# Editing a minibinder against a Pseudomonas phage tail assembly chaperone

The target is a phage tail assembly chaperone from Pseudomonas.

Target sequence: MAKIKIAPAPTFGATVQIPRVGGESLAVGFTFKYLDRLALAAFIDQQQADAQVLVEGVDKRTVVEQAQAEIDVQVKNMLTVVDQWDFEDALGEDSLRALATTFAGAPEAVMSAYFQAYREARLGN

Starting binder sequence: DEEEEDILRFKLYFRRGNKTSSKEFDYSYPDDESFEEAYEEGYEEMQEIAAEYLADPDILSVIILAIN

Predicted complex (target, then binder):
């Protein structure tokens, strides 16, 4: 008789509206990793630590350096929560960096969709 | 005791072109709620506010920082 295992973290899906310069948003399907309560708390703590570093350096960085630092953090966040996506590109650090660089506002759209869908997945509590 | 509330403060930094500006937001929570629960809920509310800013096409990014 098999013992019961705690299942791996589940996933959930959402459509992300990716903003485009000079055009309509592009609707792209994403699959996200479900973070349990401790993992979500750790993720938010990490985001706060990274945000502190970004803010502390604003006056000390060039515009390009600040953009690069922001993109690095954005890629890290998306790597943490994105499981799959409907872009033709294989999901990974390089393609997430291309997304963040190519579509200003796209990383924030991804993260907003993550938290919104996470809350919906927890309906009733 | 439930009339007493603690406050978490967040500062949202947003960039328009080559300028960065910021705005502070208070998140009130009951003093009998754990800090961890309040922080998670407050942070999620800040994500919703950030999404509202990003609806403006001139806003390139929003950084959320707890400053309490």
């Amino acid at each position: 008789m098999a013992k019961i295992k705690i299942a791996p973290a589940p996933t959930f899906g959402a459509t992300v509206q990716i903003p485009r310069v000079g055009g309509e948003s592009l609707a792209v399907g994403f699959t996200f990793k479900y973070l349990d309560r401790l993992a979500l708390a750790a993720f938010i703590d990490q985001q706060q630590a990274d945000a502190q570093v970004l803010v502390e350096g604003v006056d000390k960085r060039t515009v390009v350096e600040q953009a690069q630092a922001e993109i690095d953090v954005q890629v890290k966040n998306m790597l943490t929560v994105v499981d799959q996506w409907d872009f033709e590109d294989a999901l990974g650090e390089d393609s997430l960096r291309a997304l963040a660089t190519t579509f200003a506002g796209a990383p924030e759209a991804v993260m907003s969709a993550y938290f919104q869908a996470y809350r919906e997945a927890r309906l009733g509590n | 005791d439930e009339e007493e509330e603690d406050i978490l403060r967040f500062k949202l930094y947003f960039r328009r072109g080559n300028k960065t500006s910021s705005k502070e937001f208070d998140y009130s929570y009951p003093d009998d709620e754990s800090f961890e629960e309040a922080y998670e809920e407050g942070y999620e509310e800040m994500q919703e506010i950030a999404a509202e800013y990003l609806a403006d096409p001139d806003i390139l990014s929003v950084i959320i920082l707890a400053i309490n």

All structures and outcomes here are computed predictions, with no lab measurement behind them.

## Y13Q+Y43N+Q47E

In the starting binder, the first parent, Y13 rests on target V55. Binder Y43 touches target I44, Q47 and F115, and the binder's own Q47 also meets F115. What these edits do to predicted binding is weaken it.

The variant cannot be placed reliably on the target. Losing two aromatic rings may be responsible, but the three edits cannot be separated.

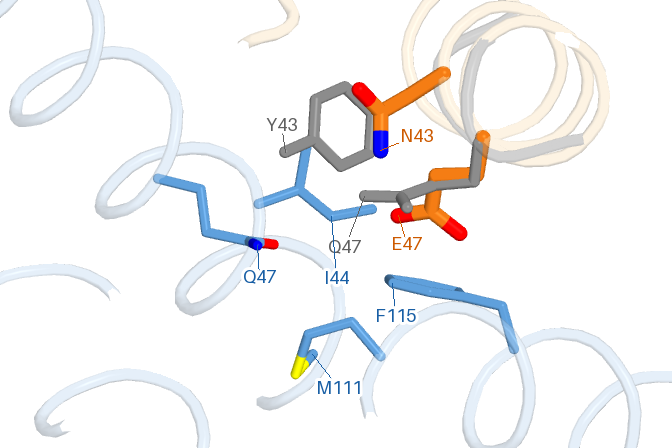
Y43N+Q47E laid onto the parent's pose, with old side chains gray, new ones orange, and target I44, Q47, M111 and F115 blue. In every panel, a dashed line is a polar contact in that particular model; the description keeps to bonds found in a majority of the models.

## E40V

E40, on the binder's helix, lies against target A41 and I44. Given E40V, the binder will likely bind the target better, and this variant becomes the parent.

Valine settles against target L40 and Y118, and binder E36 and E37 gain contacts while a few others are lost. This largely nonpolar patch probably suits a small hydrophobic group better than a carboxylate, which is costly to remove from water.

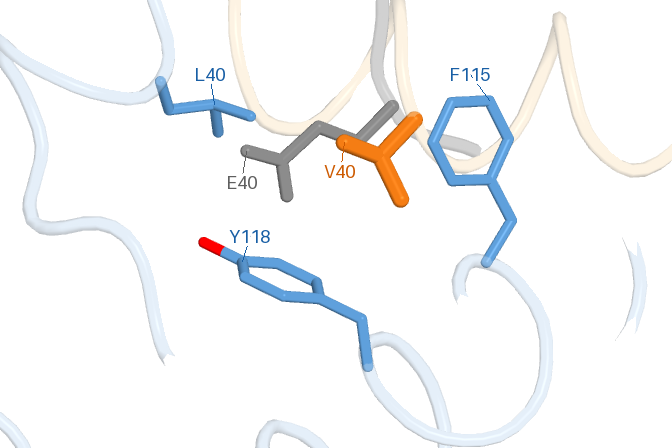
E40V near target L40, F115 and Y118, with the old binder laid onto the new pose.

## E44A

One helical turn along, binder E44 touches target Q116 and forms a salt bridge with R119. The predicted effect of E44A on binding is null, so the parent stays.

Alanine only grazes the target, while binder Q47 gains a hydrogen bond to the backbone of target M111. Either the salt bridge contributes little or the new bond offsets its loss.

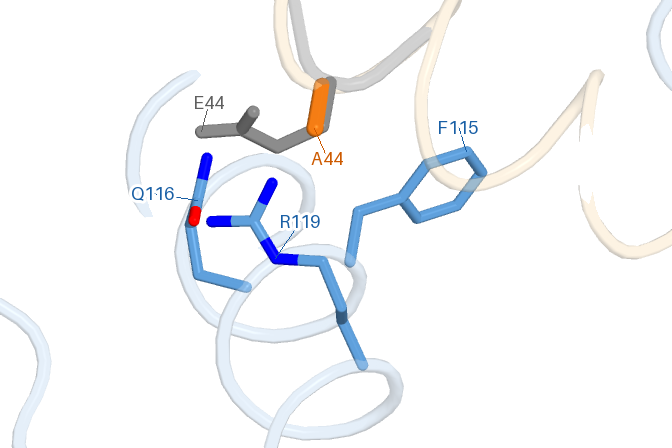
E44A beside target F115, Q116 and R119.

## V40K+E48Q

Binder V40 sits against target L40 and Y118, whereas E48, further along the helix, has no lasting contact. Once V40K+E48Q is made, the modelled interaction is severely undermined.

No dependable bound arrangement emerges. A charged lysine in the nonpolar patch is the likelier cause, although neither edit is tried alone.

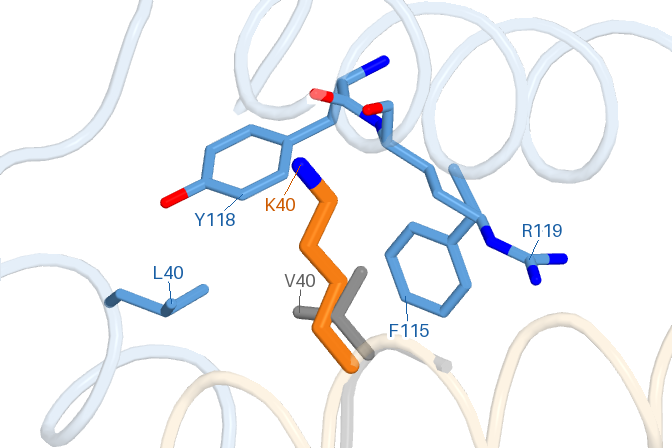
V40K laid onto the parent's pose, near target L40, F115, Y118 and R119.

## S34L+Q47S

Binder loop residue S34 brushes target R37, and binder Q47 lies on target S112 and F115. The computed verdict on S34L+Q47S is essentially unchanged binding, and neither edit is kept.

Leucine leans on R37. Serine retains S112 and trades F115 for a hydrogen bond to target E108, so gains and losses may cancel.

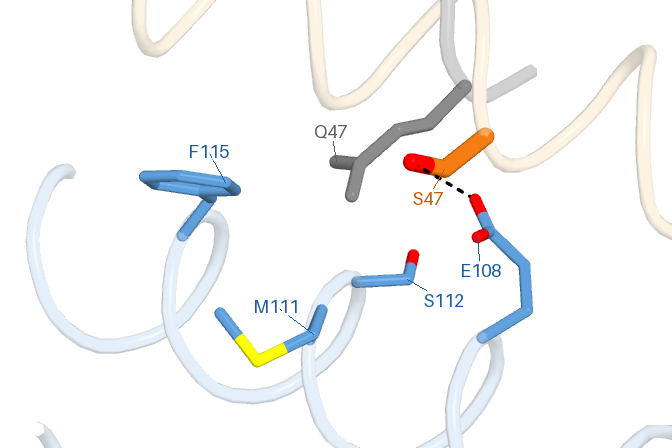
Q47S among target E108, M111, S112 and F115.

## R15S+E36I+V40I

R15, on the binder's first strand, touches target Q66 and pairs with E70. Binder E36 pairs with target R37 and touches L40, A41 and I44, while binder V40 meets target L40 and Y118. For this variant, predicted affinity falls relative to the parent.

Both salt bridges disappear, although I36 keeps the nonpolar contacts. S15 only skims target V58, and I40 shifts to target F115. Lost charge pairing, a poorer fit at position 40, or both could explain the decline.

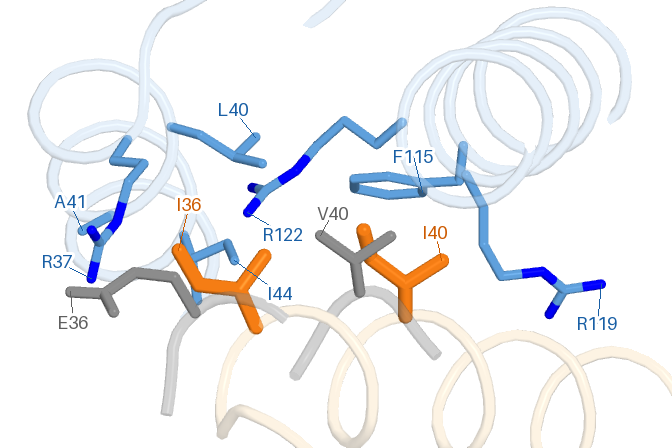
E36I+V40I with nearby target residues including R37, L40, I44 and F115.

## T20S+E41Y+Y43Q

Binder T20, on the second strand, and E41, on the helix, scarcely reach target V58 and R119, respectively. Binder Y43 rests on target Q47 and F115. These edits leave predicted binding about as it is, and the parent stays.

S20 remains marginal, Y41 lies against R119, and Q43 still reaches F115. The ring at position 43 seems dispensable, unless the new tyrosine compensates.

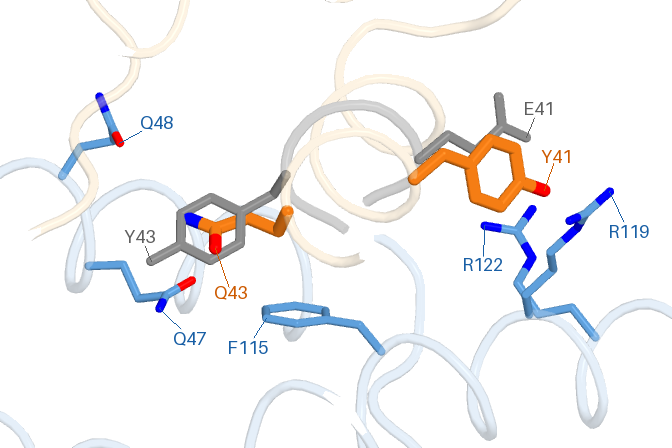
E41Y+Y43Q near target Q47, Q48, F115, R119 and R122.

## N18K+A66L

Binder loop residue N18 grazes target V63. A66, on the binder's third strand, touches target Q48 and hydrogen-bonds to it through the backbone. With N18K+A66L, the binder is expected to bind better, and both edits are carried forward.

Lysine makes fuller contact with V63, plausibly through its long hydrocarbon stem, while leucine keeps alanine's contacts. This hints at K18, but neither edit is isolated.

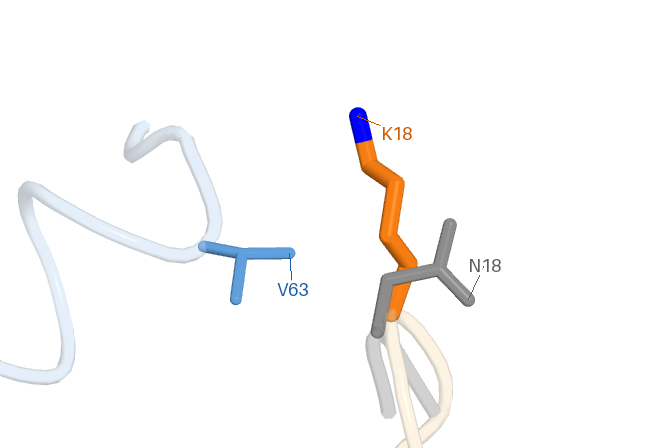
N18K beside target V63.

## Y43M

Binder Y43 hydrogen-bonds to target Q47 and rests against it and F115. The computed effect of Y43M on binding is negligible, so tyrosine stays.

Methionine keeps only F115, and binder L54 picks up target E108. As with glutamine here, reaching F115 may matter more than the hydrogen bond.

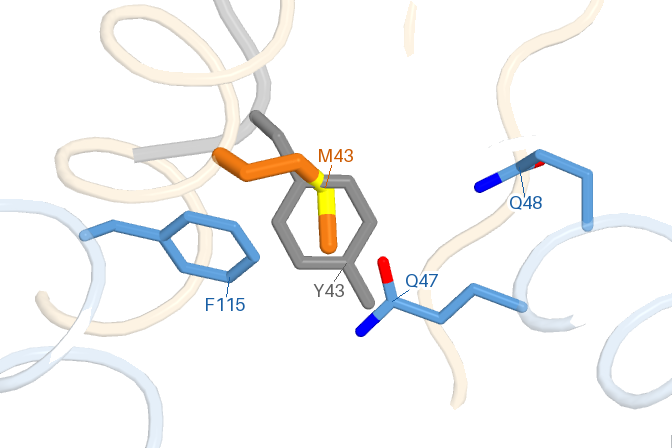
Y43M near target Q47, Q48 and F115.

## Y39R+L65V

Binder helix residue Y39 lies on target I44 and Q48 and hydrogen-bonds to target Q47 and Q48. Binder strand residue L65 covers target A51 and Q52. Once both edits are made, the predicted interaction is greatly weakened.

Arginine turns to a salt bridge with target D45, valine reaches only A51, and binder F35 and E36 lose hold of target I44. The new charge pair apparently cannot repay the lost packing and hydrogen bonds.

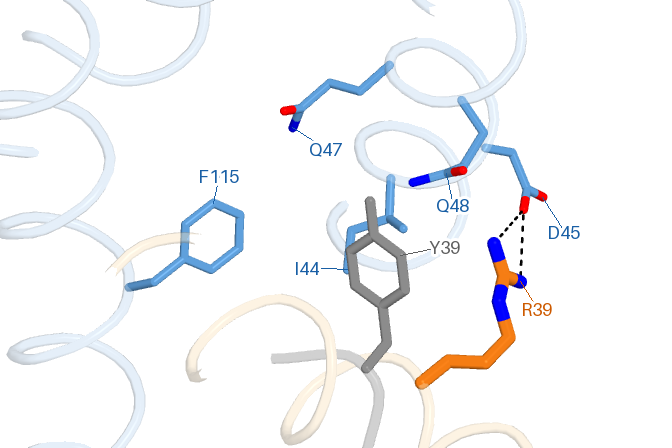
Y39R among target I44, D45, Q47, Q48 and F115.

## E33A+L66V

Binder loop residue E33 has no stable partner, while binder L66 touches and hydrogen-bonds to target Q48. The verdict on E33A+L66V is about the same predicted binding, and the parent is retained.

A33 stays clear of the target, and valine preserves both Q48 interactions. That is reasonable, since a backbone hydrogen bond needs no particular side chain.

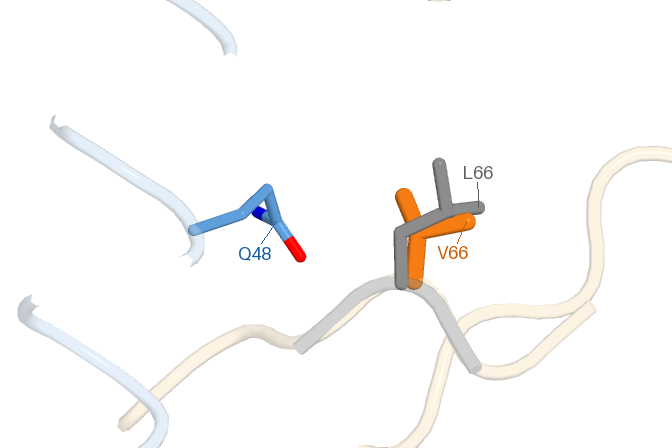
L66V beside target Q48.

## E41L

In this parent, binder E41 lies against target R119. For the E41L variant, modelled affinity stays level, and the edit is dropped.

Leucine touches the same arginine, suggesting that this contact does not depend on a negative charge.

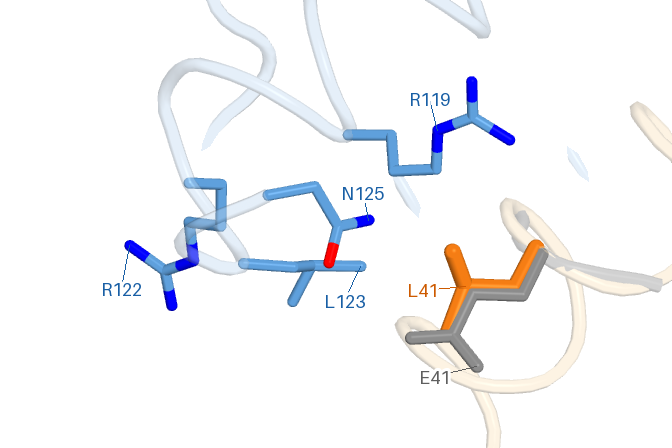
E41L near target R119, R122, L123 and N125.

## E37D+E44A+D58T

On the binder's helix, E37 and E44 form salt bridges with target R122 and R119, respectively. Binder loop residue D58 makes no persistent contact. What these edits do to predicted binding is strengthen it, and the variant becomes the parent.

The shorter D37 keeps its salt bridge and adds target L123, while A44 nestles against R119. Binder Y39 gains target F115, and binder Q47 and E48 hydrogen-bond to the target's M111 backbone and Q116, respectively. Smaller side chains may let the helix seat more closely. E44A alone is neutral on an earlier parent, so the gain probably involves other edits.

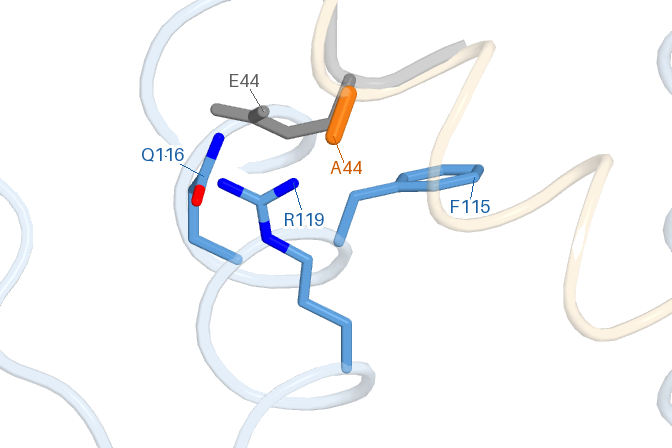
E44A with target F115, Q116 and R119.

## F25I+E33L+Q47N

Binder F25, on the second strand, and loop residue E33 have no regular target partners. Binder Q47 bonds to the target's M111 backbone and touches S112 and F115. Given these edits, the binder is expected to bind worse.

I25 and L33 remain out of contact. Asparagine touches target E108 and S112 but loses M111 and F115, perhaps because it is one carbon shorter. Binder Y39 also loses F115.

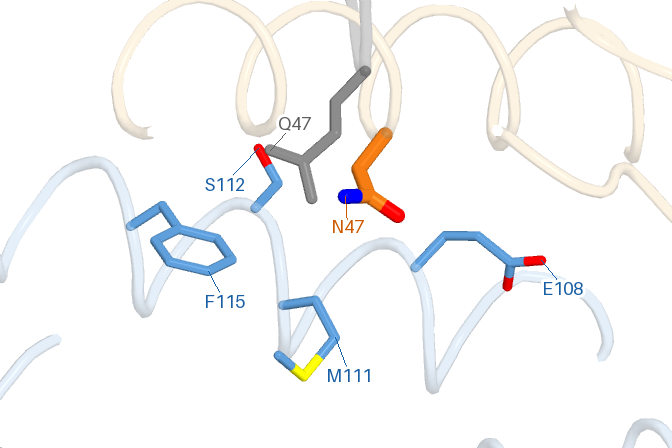
Q47N among target E108, M111, S112 and F115.

## R15W+G17N

Binder R15 touches target Q66 and pairs with E70, and G17, in the adjoining loop, brushes target V63. The predicted effect of R15W+G17N on binding is unfavorable.

Tryptophan spreads over target V58, V63 and Q66 but cannot form the salt bridge. N17 gains V63 as binder K18 loses it. The added nonpolar contact seems a poor exchange for what R15 and K18 supply.

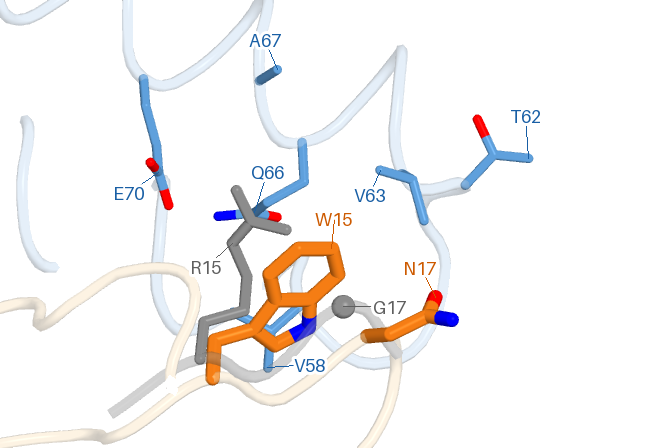
R15W+G17N with nearby target residues including V58, V63, Q66 and E70.

## S21T+Q47N

S21, on the binder's second strand, has no consistent contact, while binder Q47 engages target M111, S112 and F115. Once S21T+Q47N is made, the computed interaction is undermined.

T21 finds no partner, and N47 again gives up the M111 bond and F115. Two similar declines with different companion edits implicate Q47N. Serine's earlier tolerance may reflect a parent that lacks the M111 bond, or help from S34L.

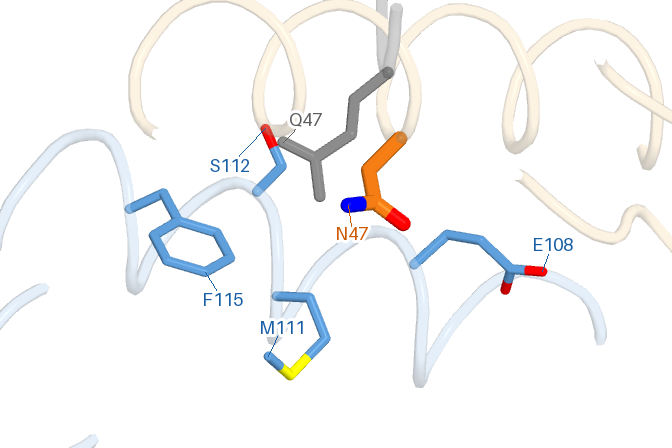
Q47N beside target E108, M111, S112 and F115.

## What this target wants from a binder

The best design carries N18K+E37D+E40V+E44A+D58T+A66L. It has a confidently modelled interface and is predicted to bind far better than the start.

Final binder sequence: DEEEEDILRFKLYFRRGKKTSSKEFDYSYPDDESFEDAYVEGYAEMQEIAAEYLADPTILSVIILLIN

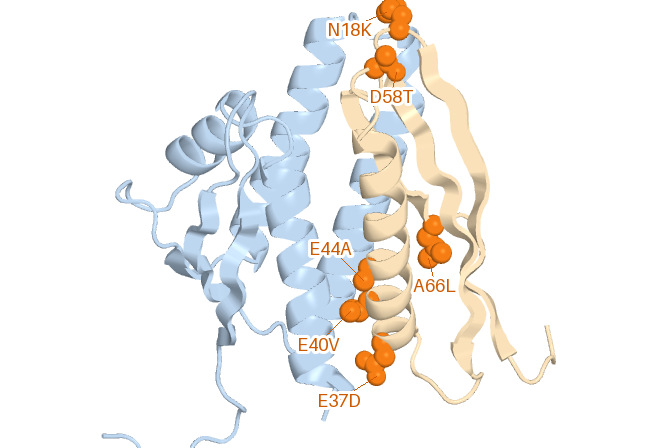
The whole final complex, with the target pale blue, the binder pale orange, and side chains that differ from the start as orange spheres.

On the binder's helix, the predictions favor a small hydrophobic residue at position 40, facing target L40 and Y118. Valine there is the only gain traced to a single edit. Evidence from combined edits supports tyrosine at 39 against target I44 and Q48, glutamine at 47 to reach the target's M111 backbone, and a short acid at 37 for target R122, together with alanine at 44.

On the binder's sheet and loops, the favored design has arginine at 15 for target E70 and lysine at 18 against target V63. Binder Y13, I63 and L65 cover the nonpolar stretch around target A51 and V55. Binder positions 41 and 66 tolerate some variation, as does 43 when it still reaches target F115.

The predictions argue against a charge at binder position 40, asparagine at 47, and edit combinations that remove R15 or Y39. A new salt bridge or a larger hydrophobic side chain is worth weighing against the contacts it displaces.